User: A leucine on a loop of this target, an HTH marR-type domain-containing protein from Candidatus Pelagibacterales, offers a hydrophobic side chain among polar neighbours. How does my minibinder meet it?

Target: MSDLNFNGPKGSPLLYLREDKVKESLNTFFNVSKNFEKIILDKINNDTFGIADIRCLLIINLNPGIIFNELMEELDISKQSLNRVLKKLILKNFIIQKINLEDGRKKNLYLSNQTNRMLDNILEPILKDISDAFQKSGSNSVQGFNQIISNIVKRKKNEY

Starting binder: GELTIEEAFEFLEENGLLPTFAEYLASLEEELGDEFTPDEIKVLMQQFADVAAEQLAEEEEAQ

Folding the sequences together gives this model.
Amino acid sequence: MSDLNFNGPKGSPLLYLREDKVKESLNTFFNVSKNFEKIILDKINNDTFGIADIRCLLIINLNPGIIFNELMEELDISKQSLNRVLKKLILKNFIIQKINLEDGRKKNLYLSNQTNRMLDNILEPILKDISDAFQKSGSNSVQGFNQIISNIVKRKKNEY
Amino acid sequence: GELTIEEAFEFLEENGLLPTFAEYLASLEEELGDEFTPDEIKVLMQQFADVAAEQLAEEEEAQ
């Protein structure tokens, strides 16, 4: 039940649901995303890596041993796009695969220690900004943020 | 990667791992939906040999 009212003028109970406020929030998401991408691109300083590559490395960093299908679901990109990213990262030895010496078909994806350190260096300013914001905002605000983001992501995927 | 392509091939041959590498390569091509060029296969063989050598060395230390 969402009958809780914002303390605005009578007949306007939820100002944060006004179309202009929702549009402002959307624009803020775009600006935050663009700012993070700019920081990453400045740190990469080369033509062969892009945002998709760093996102792929981050997902493997967070989920060591992840397999192809799981990685594709997390990135929410086409198989063709994932193929291009992974082929490059494997060939350049950023992604390593644990090998079953008796069954070469079994492959789990990991980052080398060198790659993990490179990723930490690239992401450091962003991680600091997020951490500082969480600390300043407090646990209730972080819980509210997490709930809002989860509601947006679940609706997109429709938790099938 | 410390091994040259020739060293990688010899390592895999001496340890009976060429068939396992062939399975690995075929499976990787299937998952990626693409074939590797001969130069790319050389890189993959070097990587495979490096990892296999490390894993075998770890097994010897555990004895």

Expert: Binder helices 2 and 3 flank that leucine, target L101. The interface continues across the target's strand residues Q97, I99 and K107 to its helical residues F68, K87 and L91. All structures and outcomes here are computational estimates, not measurements. Each design is compared with the reference, the best so far, initially your starting binder.

User: What does E31→M do?

Expert: Binder E31, in helix 2, touches target F68 and forms a salt bridge with K107. The design ranks worse. Methionine keeps the F68 contact, so the lost charge pair is the likely cost.

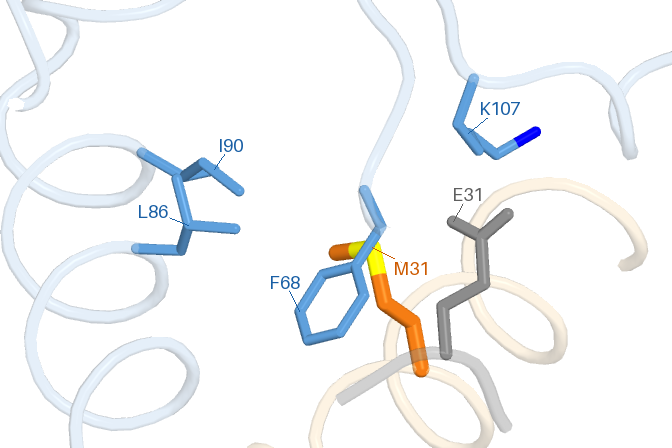
E31→M near target F68 and K107, with the old side chain gray, the new one orange and target residues blue. In every panel, a dashed line is a polar contact in that particular model; the discussion ignores those that don't recur across predictions.

User: And E40→Q?

Expert: Binder E40, in helix 3, pairs with target K87 and rests against L91. The ranking is essentially unchanged, and the reference stays. Glutamine retains only the L91 contact, suggesting that this salt bridge contributes little.

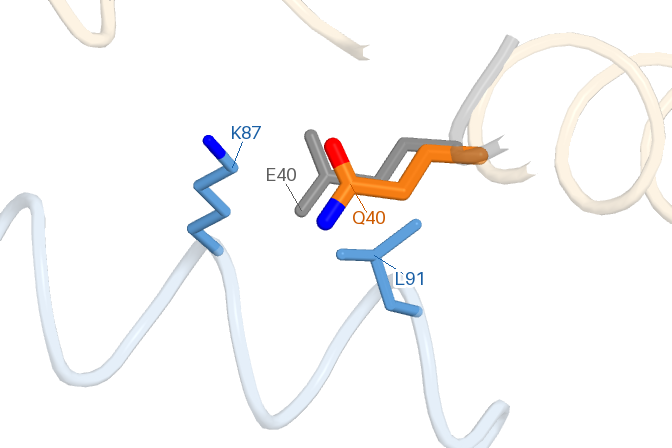
E40→Q beside target K87 and L91.

User: What about L32→G?

Expert: L32, in binder helix 2, lies against target F68, N83 and K87, with a backbone hydrogen bond to N83. This design ranks far worse and cannot be placed reliably. Glycine probably removes useful packing and may loosen the helix.

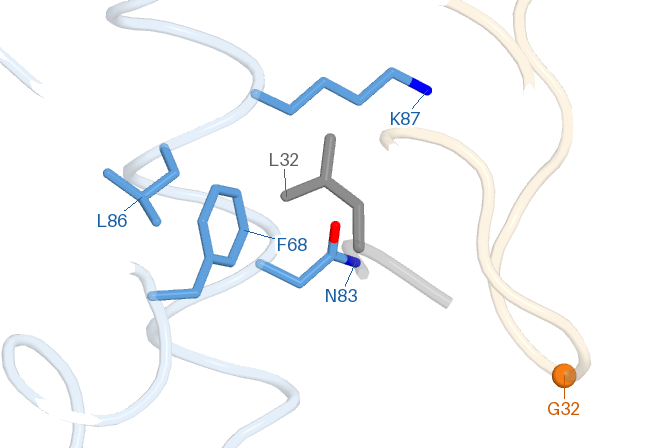
L32→G, overlaid on the reference pose, near target F68, N83, L86 and K87.

User: How does Y24→L + E40→R fare?

Expert: Y24, in binder helix 2, hydrogen-bonds to target Q97 and touches G104 and K107, while E40 pairs with target K87. The modelled interface deteriorates sharply, leaving no dependable pose. Losing the ring or placing a positive charge near K87 could each be responsible.

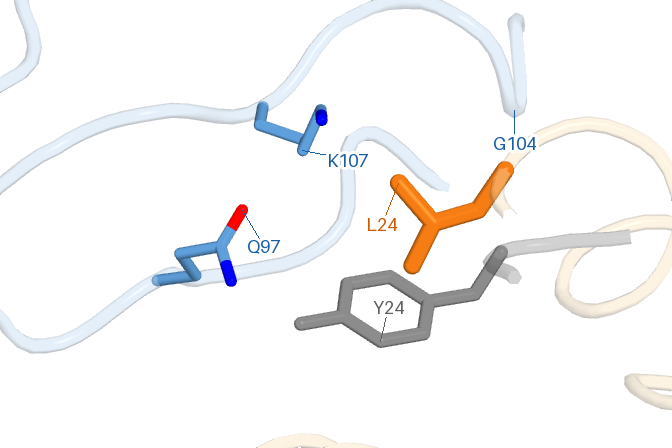
Y24→L near target Q97, G104 and K107.

User: And E31→L + L32→W + V43→N?

Expert: Binder E31 and L32 both meet target F68, E31 also pairs with K107, and V43 in helix 3 touches target L91. The design comes out far behind in the prediction, with its placement uncertain. A lost salt bridge, tryptophan's bulk and a polar group beside L91 are all plausible causes.

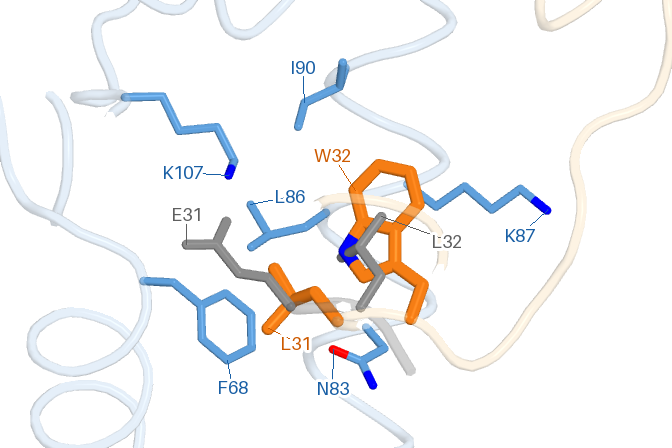
L32→W and E31→L near target F68, N83, K87 and K107.

User: What happens with E31→K + F36→V + L44→F?

Expert: Binder E31 pairs with target K107, loop residue F36 covers target K87 and L91, and L44 in helix 3 also meets L91. This is expected to be a much weaker binder. No trustworthy pose emerges, so repulsion from K107 and disturbed packing around L91 are only possibilities.

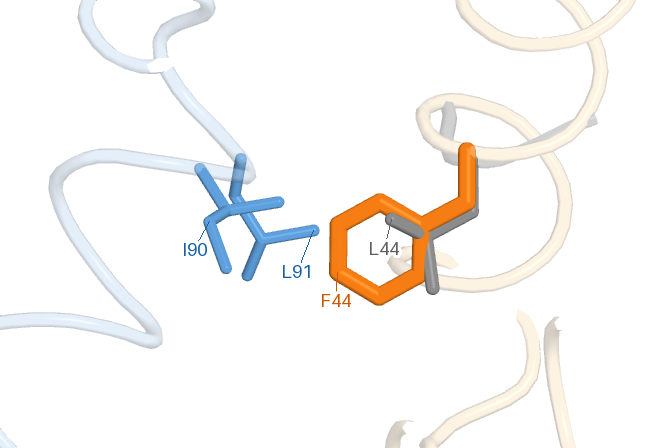
L44→F, overlaid on the reference pose, beside target I90 and L91.

User: What about V43→I alone?

Expert: Binder V43 touches target L91. The design ranks about level and is not kept. Isoleucine holds that contact, and binder Y24 now reaches target I99, but the extra methyl group apparently adds little.

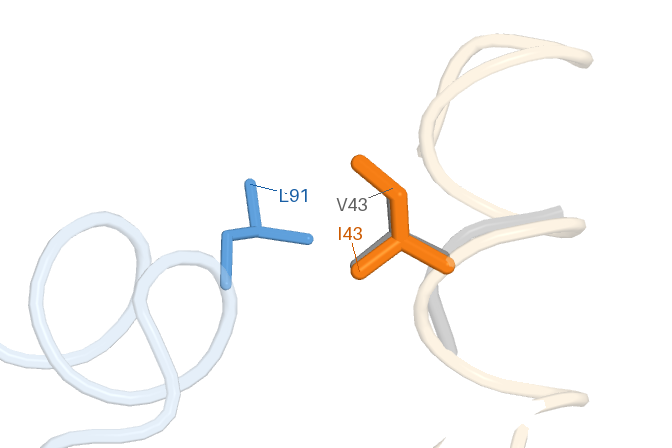
V43→I beside target L91.

User: And E31→R?

Expert: This replaces the binder glutamate that meets target F68 and K107. The modelled interaction gets weaker. Arginine keeps F68 and hydrogen-bonds to target N69 but, like methionine, loses the salt bridge. Negative charge seems to matter here.

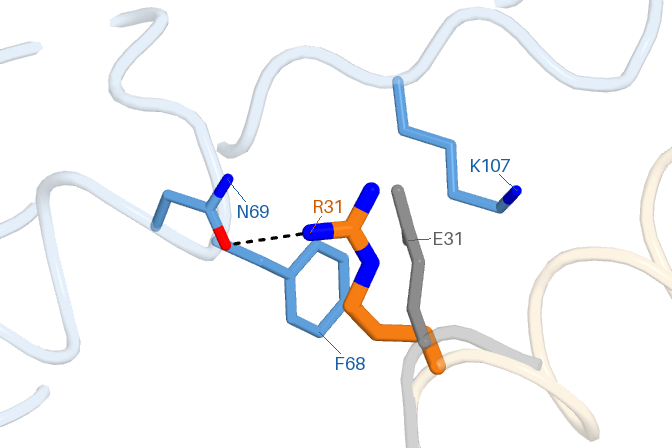
E31→R near target F68, N69 and K107.

User: What does G33→D do?

Expert: G33, in the binder loop between helices 2 and 3, has no consistent target contact. The design ranks better and becomes the reference. Aspartate only grazes target N83, so the contacts do not explain the gain.

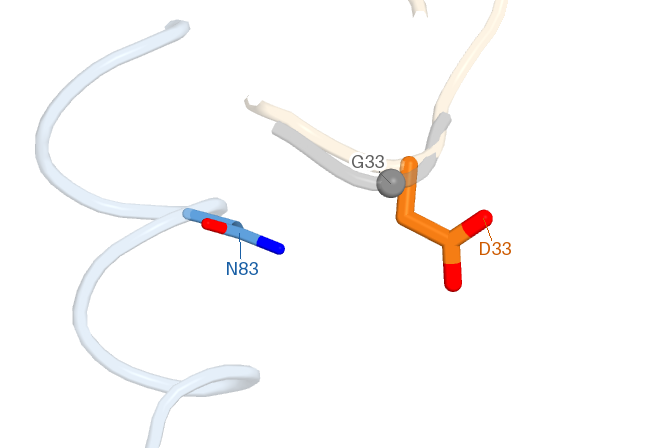
G33→D beside target N83.

User: How about L17→A + L28→Q?

Expert: In binder helix 2, L17 leans on target L101 and L28 on target K107. The pair comes out behind in the prediction. Alanine scarcely reaches L101, while glutamine keeps K107 and hydrogen-bonds to target Q97. That bond may not repay the hydrophobic surface lost across these positions.

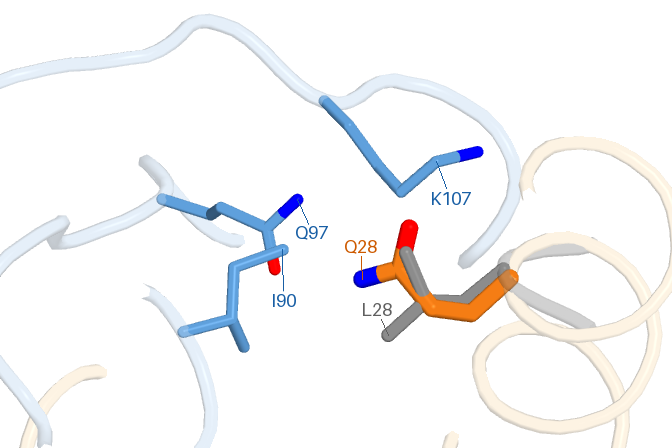
L28→Q near target I90, Q97 and K107.

User: And E23→Q + Q47→E?

Expert: E23, in binder helix 2, hydrogen-bonds to the backbone of target G104, close to the similarly charged D103. Q47, in helix 3, bonds to the backbone of target I90 and L91. The modelled interface deteriorates. Q23 keeps its bond, but E47 retains only a contact with target N93. Glutamate cannot donate hydrogen bonds to backbone carbonyls, a plausible cause, though neither mutation is tested alone.

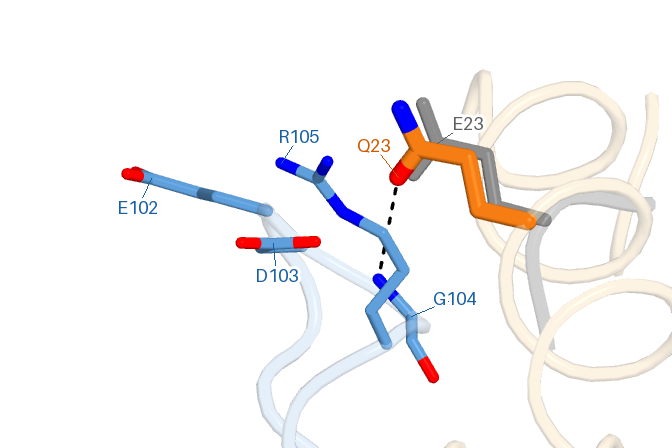
E23→Q near target D103, G104 and R105.

User: What about T20→N + Q55→I?

Expert: T20, in binder helix 2, touches target L101 and hydrogen-bonds to its backbone. Q55, in helix 3, bonds to the backbone of target I99. This design ranks worse. N20 keeps its bond but loses the packing, and I55 trades its bond for contact with L101. Binder F48 replaces L56 against L101, and binder E23 swaps its G104 bond for a salt bridge with target R105. The rearranged fit around this loop may be poorer.

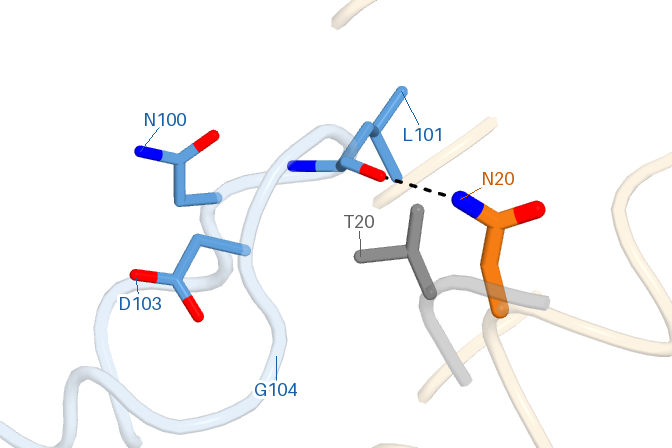
T20→N near target N100, L101, D103 and G104.

User: How does Y24→F + D34→S fare?

Expert: Binder Y24 lies against target Q97, G104 and K107, hydrogen-bonding to Q97, and loop residue D34 forms a salt bridge with target K87. The modelled interface improves, making this the reference. F24 loses the bond but adds target I99, and S34 hydrogen-bonds to K87. Binder L28 regains target F68, while Q47 loses its L91 bond and N93 contact. Broader hydrophobic packing may explain the gain, but either mutation could contribute.

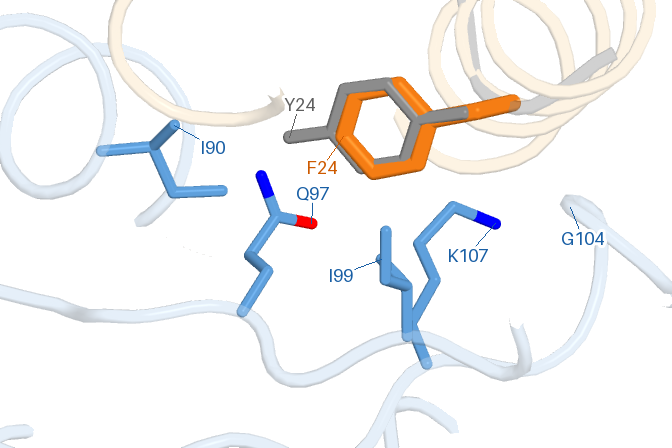
Y24→F near target Q97, I99, G104 and K107.

User: And E35→V + V51→I + Q55→R?

Expert: Binder loop residue E35 brushes target K87, V51 in helix 3 skims the target strand from I96 to I99, and Q55 bonds to that strand's backbone. The design ranks far worse, with no reliable placement. Crowding at the strand or an altered binder loop could be to blame.

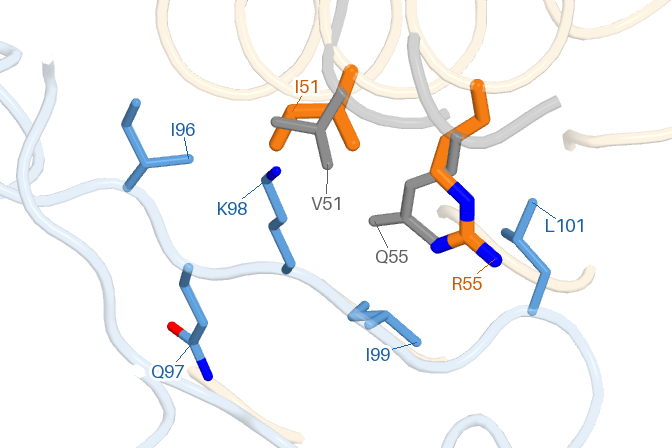
V51→I and Q55→R near target I96, Q97, K98, I99 and L101.

User: What about E35→D + Q55→I + E59→R?

Expert: Binder E35 lightly touches target K87, Q55 bonds to target I99, and E59 in helix 3 has no steady partner. The design comes out ahead in the prediction and becomes the reference. D35 makes a backbone hydrogen bond with K87, I55 sits against target I99 and L101, and R59 forms a salt bridge with target E102. Binder L28 and V51 also settle against Q97 and I99, respectively. Added packing and charge pairing probably help, though Q55→I also appears in a losing design and cannot take the credit alone.

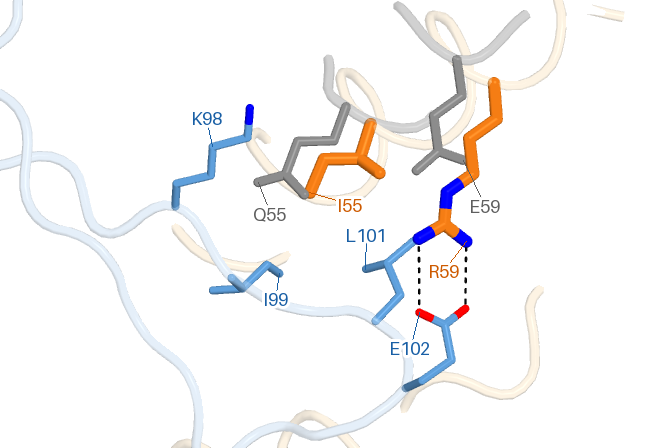
Q55→I and E59→R near target I99, L101 and E102.

User: And F24→L + L44→Y + R59→K?

Expert: Binder F24 spans target Q97, I99, G104 and K107, L44 touches target L91, and R59 pairs with target E102. The modelled interaction gets much weaker. L24 loses Q97, K59 finds no steady partner, and Y44 leaves L91 for target I90 and a hydrogen bond to Q97. Binder L28 and Q47 gain contacts, but E23 and S27 lose target G104 and R105. A looser hold on that target loop is a likely reason.

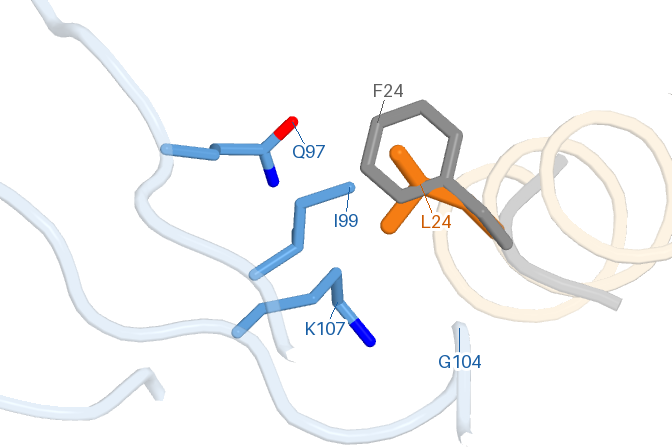
F24→L near target Q97, I99, G104 and K107.

User: Which design is best overall?

Expert: The one carrying Y24→F + G33→D + D34→S + E35→D + Q55→I + E59→R. It is expected to be a much stronger binder than the start, and its interface is confidently predicted.

Final binder: GELTIEEAFEFLEENGLLPTFAEFLASLEEELDSDFTPDEIKVLMQQFADVAAEILAEREEAQ

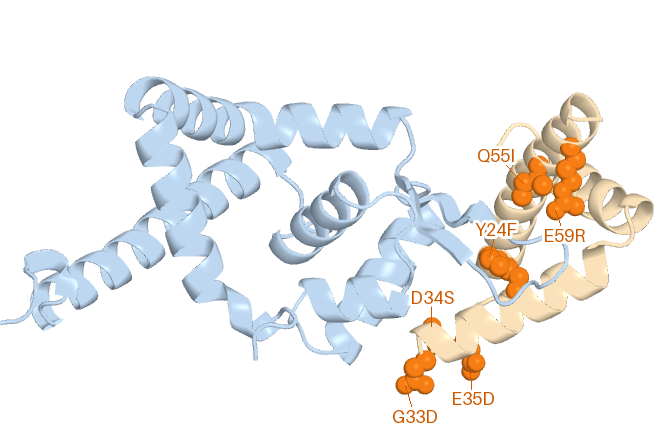
The final complex, with the target pale blue, the binder pale orange and side chains that differ from the start as orange spheres.

User: What does this target want from a binder?

Expert: The predictions favor hydrophobic packing supported by specific polar contacts. Single mutations give the clearest evidence: glutamate at binder position 31 facing target K107, leucine at 32 against target F68 and N83, and aspartate over glycine at 33. Position 40 tolerates glutamine, and 43 tolerates isoleucine.

Combined mutations suggest, less firmly, an aromatic ring at 24 over the target's strands, leucine at 28, and hydrophobic residues at 36, 43 and 44 around target L91. They also favor binder L17, T20 and I55 around target L101, a hydrogen-bond donor at 47, and arginine at 59 facing target E102.

The predictions argue against removing the negative charge at 31 or putting glycine at 32. Leucine at 24 and aromatic residues at 32 or 44 also deserve caution, since they appear only in designs that rank far worse, although always alongside other mutations.